# Mutating a minibinder against an ACT domain

The target is the ACT domain of the bifunctional uridylyltransferase/uridylyl-removing enzyme from Sinorhizobium medicae.

Target sequence: VIEVEGLDRTGLLSEVTAVLSDLSLDIASAHITTFGEKVIDTFYVTDLVGSKITSENRQMNIAARLKAVLAGEVDEARERMP

Starting binder: SPIRVTIRPPSDEDLARMRSDDGKLVASVTGTVSGGAPTPVIEMAASSAAARARRRRVMPALLRFASETRSPDAVRAFVAELLR

A model of the two together, with the target as the first chain:
């Protein structure tokens, strides 16, 4: 299960789905939860044949890739870094 | 920017939620009240390669729509149109 917590912004879910697709993962369900201006989104993922992800290294790579892209994509969405 | 990403083991409840009964794509959209407003919960069960491919194709647009509208009823109608 992948939890993504942060400030609610347009395009957050699109970025998550793009990253998971690049990593050959499917989203089976999603819980979209908001607390004021923050979101806590939970994604239940499988590989492309419907099996859960059991490798700890793969799980760590997924989390690291999401974190880098979501943080980097936010920064790169601006014309320059203020 | 404060984005947190956490991966945890699935609970028994998570595992039960991930099971599927047949080879067809089945979608369920429910509402959960969190902080006083209903929020969508989207589940799409798929147990065949074709159903999983279809889910993969439609999930991005579905999640984008859900995040923009935040209405379980509207999301449910949108899913019905996507899966026709």
């Amino acid at each position: 299960v992948i939890e993504v917590e942060g400030l609610d912004r347009t395009g957050l879910l699109s970025e998550v789905t793009a990253v998971l697709s690049d990593l050959s993962l499917d989203i089976a369900s999603a819980h979209i939860t908001t607390f004021g201006e923050k979101v806590i989104d939970t994604f239940y993922v499988t590989d492309l044949v419907g099996s859960k992800i059991t490798s700890e290294n793969r799980q760590m790579n997924i989390a690291a890739r999401l974190k880098a892209v979501l943080a980097g994509e936010v920064d790169e969405a601006r014309e320059r870094m203020p | 920017s404060p984005i947190r990403v956490t991966i945890r083991p699935p609970s028994d409840e998570d595992l039960a939620r991930m099971r599927s009964d047949d080879g067809k794509l089945v979608a369920s959209v429910t509402g959960t009240v969190s902080g006083g407003a209903p929020t969508p919960v989207i589940e799409m069960a798929a147990s065949s390669a074709a159903a999983r491919a279809r889910r993969r194709r439609v999930m991005p647009a579905l999640l984008r729509f859900a995040s923009e509208t935040r209405s379980p009823d509207a999301v449910r109608a949108f899913v019905a149109e996507l899966l026709r």

All structures and outcomes here are computed predictions, with no binding measurements behind them.

## 1. Thr6Tyr

Thr6Tyr, in the binder's first strand, probably reduces predicted affinity. Tyrosine keeps the backbone hydrogen bond to target Glu3 and adds packing against it, but contacts with target Leu13, Ile27 and Ile62 are lost elsewhere, perhaps outweighing the gain. The starting binder remains the reference, the best design so far.

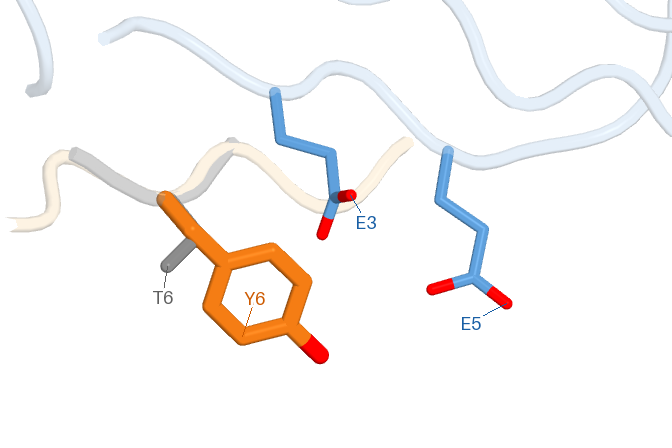
Thr6Tyr beside target Glu3 and Glu5, with the old side chain gray, the new one orange and target residues blue. Here and below, any dashes link polar atoms that lie close in one sampled model; some don't hold up in repeat predictions, and the text doesn't count them.

## 2. Pro40Ile/Val41Ile

With Pro40Ile/Val41Ile in the third strand, predicted affinity rises sharply, and this design becomes the reference. Position 40 keeps its backbone bond to target Ile32 but stops packing against it, while position 41 still touches target His31. Neighboring binder residues gain contacts with target Thr33, Thr34 and Phe35, although hydrogen bonds to target Tyr44 disappear. Replacing proline may let the strand pair further along the target, but neither mutation can be credited alone.

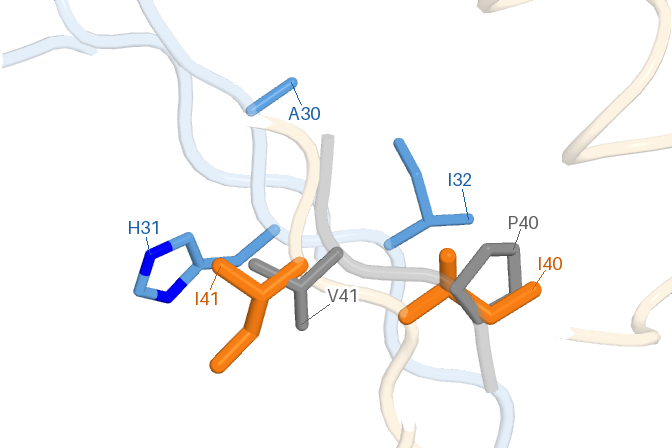
Pro40Ile/Val41Ile with target Ala30, His31 and Ile32.

## 3. Ser67Asp

Ser67Asp, in the second helix, leaves predicted binding essentially unchanged. Both side chains rest against target Leu13, but aspartate brings a negative charge near target Asp8. New polar contacts elsewhere may offset the repulsion. Serine stays.

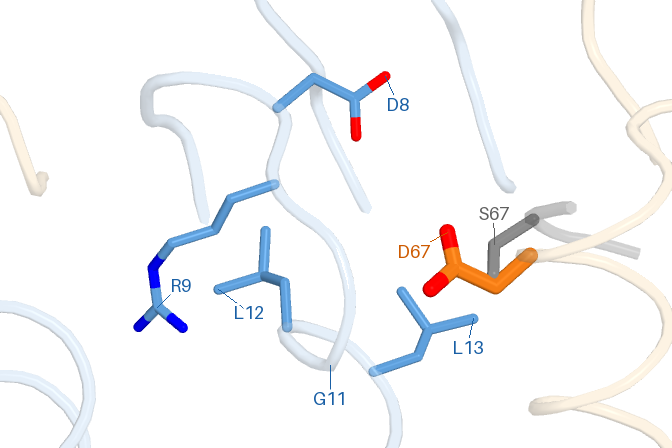
Ser67Asp near target Asp8, Arg9 and Leu13.

## 4. Met59Trp

Met59Trp is expected to enhance affinity slightly and is carried forward. Methionine at this second-helix position touches only target Ile27. Tryptophan keeps that contact, reaches target Ser29 and Ala30, and hydrogen-bonds to the Ile27 backbone. A broad ring bearing an NH donor seems to suit this edge of the target's sheet.

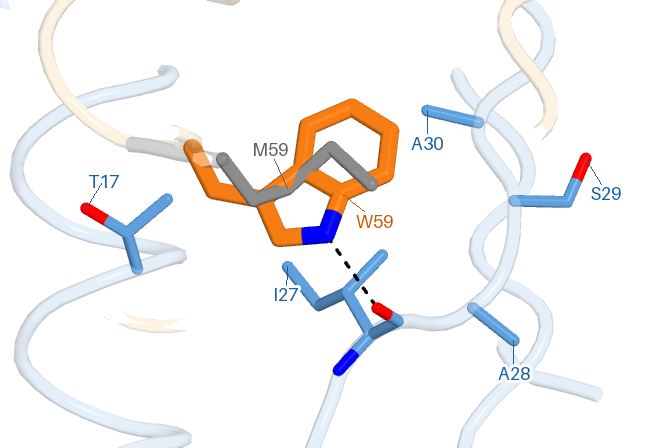
Met59Trp with target Ile27, Ser29 and Ala30.

## 5. Ala37Asn

After Ala37Asn in the third strand, predicted affinity holds about level, so the reference keeps alanine. Either residue lies against target Phe35, and the added amide finds no hydrogen-bond partner on the target.

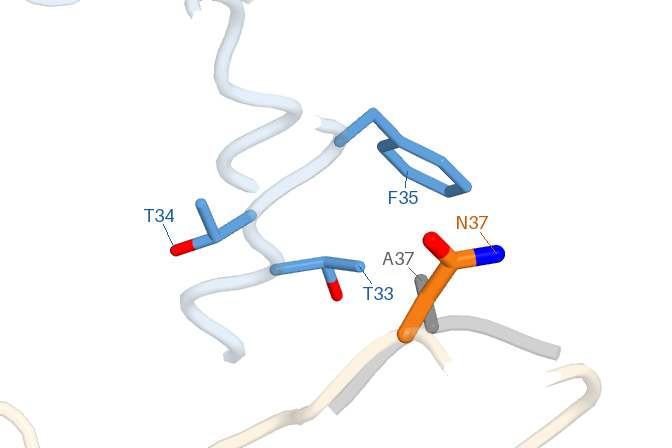
Ala37Asn beside target Thr33, Thr34 and Phe35.

## 6. Arg70Ile

Arg70Ile greatly reduces predicted binding and is discarded. From a binder loop, arginine forms a salt bridge with target Asp8 and both touches and hydrogen-bonds to target Thr34. The shorter, uncharged isoleucine makes no lasting contact, and the backbone bond between binder Pro38 and target Thr34 also goes. Arginine appears to secure this end of the interface.

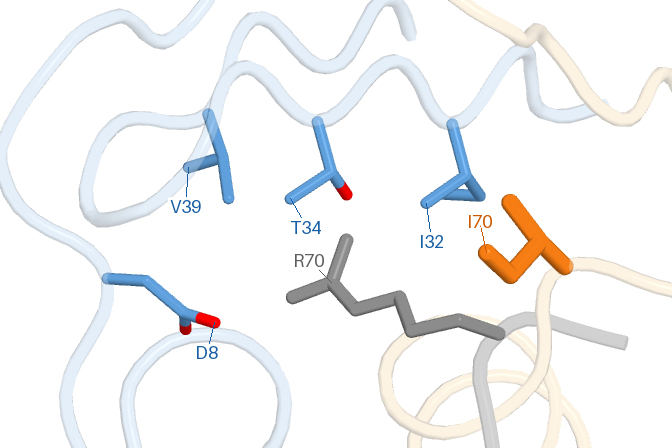
Arg70Ile with target Asp8, Ile32 and Thr34.

## 7. Ile3Gln

Ile3Gln, in the loop before the first strand, is superior by the score and joins the reference. Isoleucine touches target Gly6 and Leu70, whereas glutamine touches only Leu70. Elsewhere, binder Pro60 regains a contact with target Thr17 that was lost in design 4. These small shifts do not clearly explain the improvement.

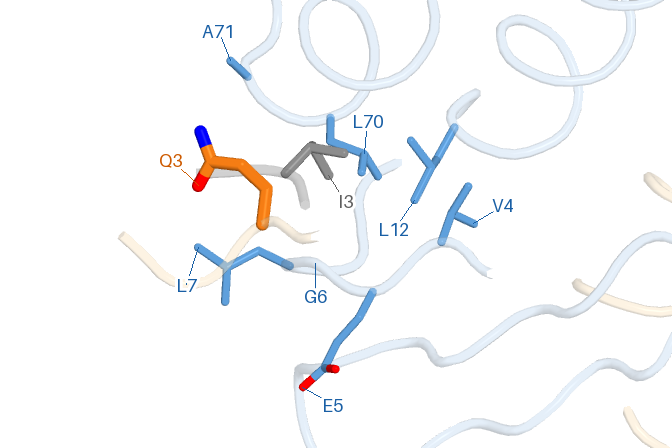
Ile3Gln near target Gly6, Leu70 and Ala71.

## 8. Ile40Tyr

When Ile40Tyr enters the third strand, predicted affinity falls steeply. The backbone bond to target Ile32 survives, but binder Ala37 leaves target Phe35 and binder Thr39 loses its hydrogen bond to target Thr33. The bulky ring may disturb the adjoining stretch of strand. Isoleucine is retained.

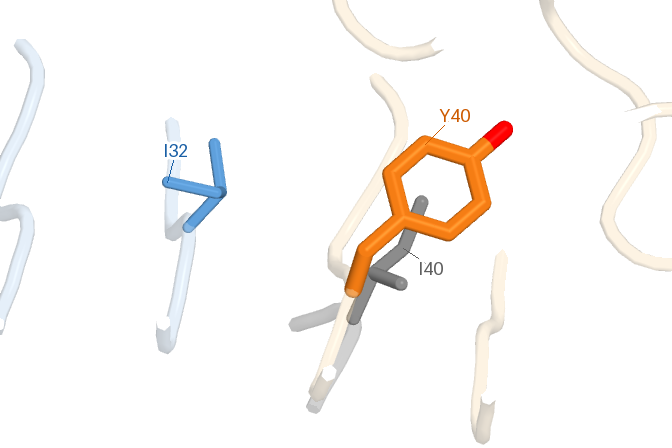
Ile40Tyr beside target Ile32.

## 9. Gln3Val/Ile40Val

The double mutation Gln3Val/Ile40Val is inferior by the score, and the reference stands. Binder Val3 adds target Lys67 and Ala71 to the existing Leu70 contact, and binder Val40 preserves the backbone bond to target Ile32. Packing contacts with target Ser29 and Thr17 are lost elsewhere. Either substitution, or both, could be responsible.

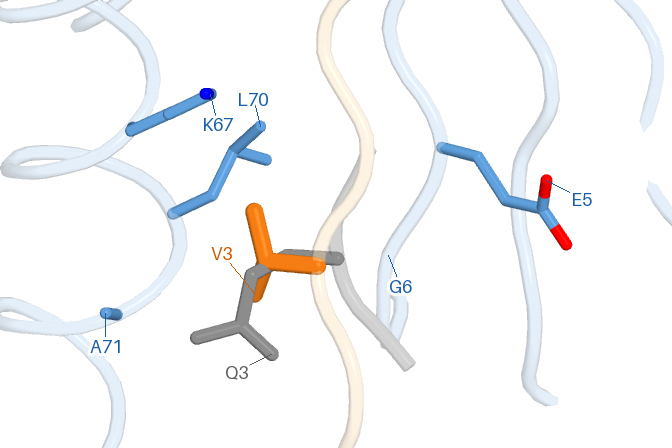
Gln3Val with target Lys67, Leu70 and Ala71.

## 10. Gly36Val

Gly36Val, in the loop before the third strand, is expected to reduce affinity and is not kept. Glycine has no stable partner on the target. Valine reaches target Phe35, but binder Ala37 loses its own contact with that ring. One contact thus replaces another, possibly at the cost of a loop shape that glycine adopts more easily.

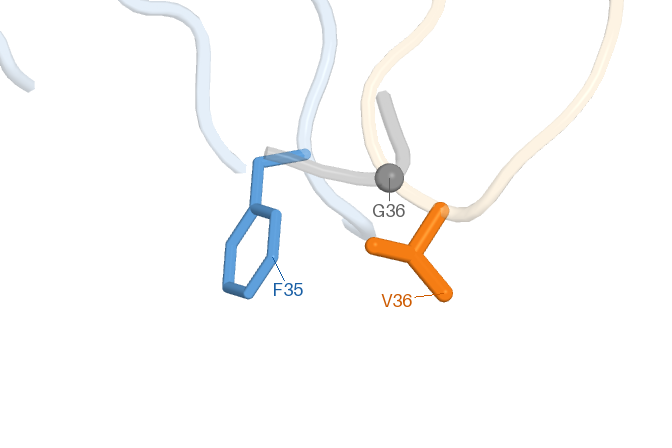
Gly36Val beside target Phe35.

## 11. Val5Trp

Val5Trp causes a large drop in predicted affinity, so valine stays. From the first strand, valine nestles among target Val4, Ala63, Leu66 and Lys67. Tryptophan gives up Val4 and Leu66 for Leu70, while binder Gln3 and Ile7 each lose a contact. The space between the target's strand and helix is probably too tight for an indole.

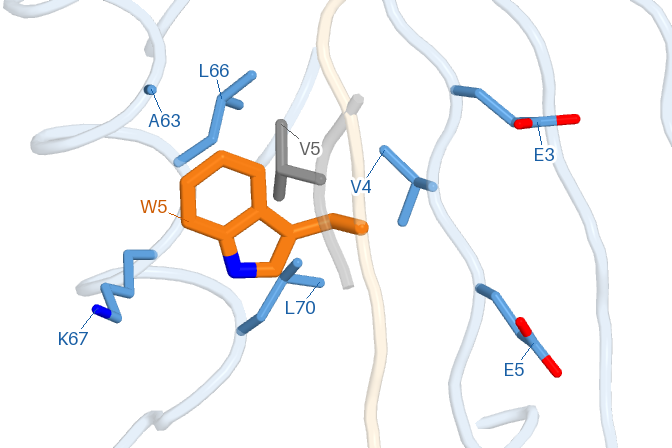
Val5Trp among target Val4, Ala63, Leu66, Lys67 and Leu70.

## 12. Arg56Tyr

With Arg56Tyr in the second helix, predicted binding is reduced. Both residues lie against target Asp26 and Leu48, but tyrosine trades the Asp26 salt bridge for hydrogen bonds and packing with target Ser21. The charge pair seems worth more than these neutral contacts, and the reference keeps arginine.

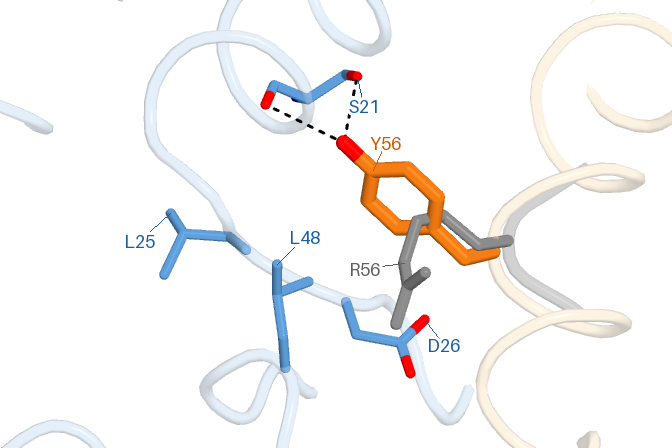
Arg56Tyr with target Ser21, Asp26 and Leu48.

## 13. Ile40Leu

Ile40Leu makes no appreciable difference to predicted affinity and is not adopted. The backbone bond to target Ile32 persists, and the nearby contacts that tyrosine disrupted survive, suggesting that leucine fits the strand about as well as isoleucine. The salt bridge from binder Arg70 to target Asp8 disappears without evident cost, so that bridge alone may not explain design 6.

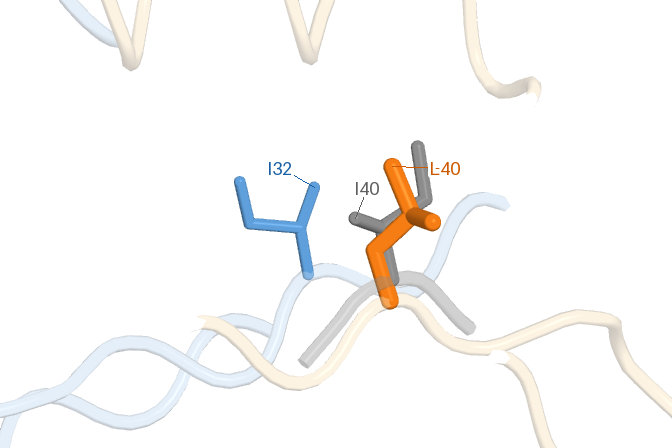
Ile40Leu next to target Ile32.

## 14. Asp14Glu

Asp14Glu, in the first helix, slightly improves predicted binding and becomes the reference. Both acids lean against target Tyr44, so the local contacts offer no explanation. Elsewhere, binder Arg4 gains a salt bridge to target Glu3, which may contribute.

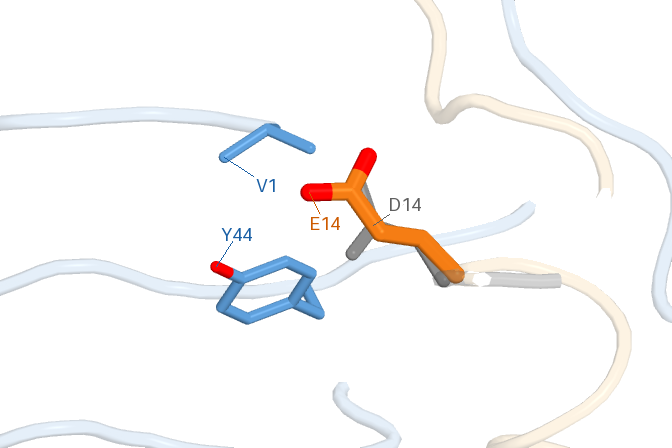
Asp14Glu near target Val1 and Tyr44.

## The final design and what the predictions favor

Design 14 is the best overall. It carries Ile3Gln/Asp14Glu/Pro40Ile/Val41Ile/Met59Trp, and its predicted binding is far better than that of the starting binder.

Final binder: SPQRVTIRPPSDEELARMRSDDGKLVASVTGTVSGGAPTIIIEMAASSAAARARRRRVWPALLRFASETRSPDAVRAFVAELLR

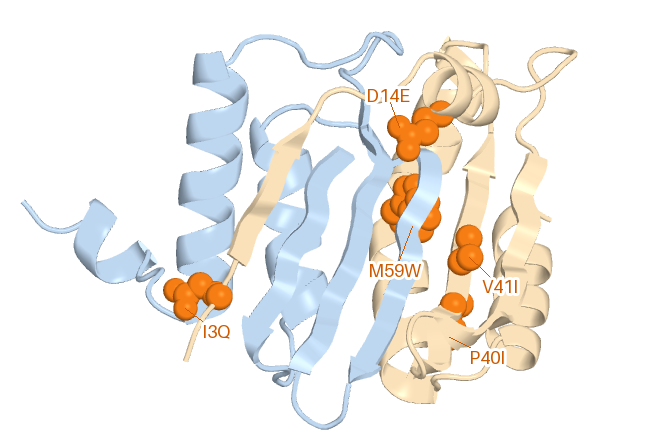
The final complex, with the target pale blue, the binder pale orange and side chains that differ from the start as orange spheres.

The predictions favor a binder that pairs backbone to backbone with two target strands: binder residues 4 to 8 along target Val1 to Glu5, and binder residues 40 to 44 along target Ala28 to Ile32. On the first, compact hydrophobic Val5 and Ile7 meet the target's helix, with glutamine preferred over isoleucine at nearby position 3. On the other, the favored pattern is isoleucine or leucine at 40 together with isoleucine at 41.

Around these strands, the predictions favor binder Trp59 against target Ile27 to Ala30, binder Arg56 opposite target Asp26, and binder Arg70 reaching target Asp8 and Thr34. Glutamate has a slight edge over aspartate at binder position 14. They disfavor large aromatics at binder positions 5 and 40, valine in place of Gly36, and the neutral replacements tried for either arginine, even when the new side chain adds contacts of its own.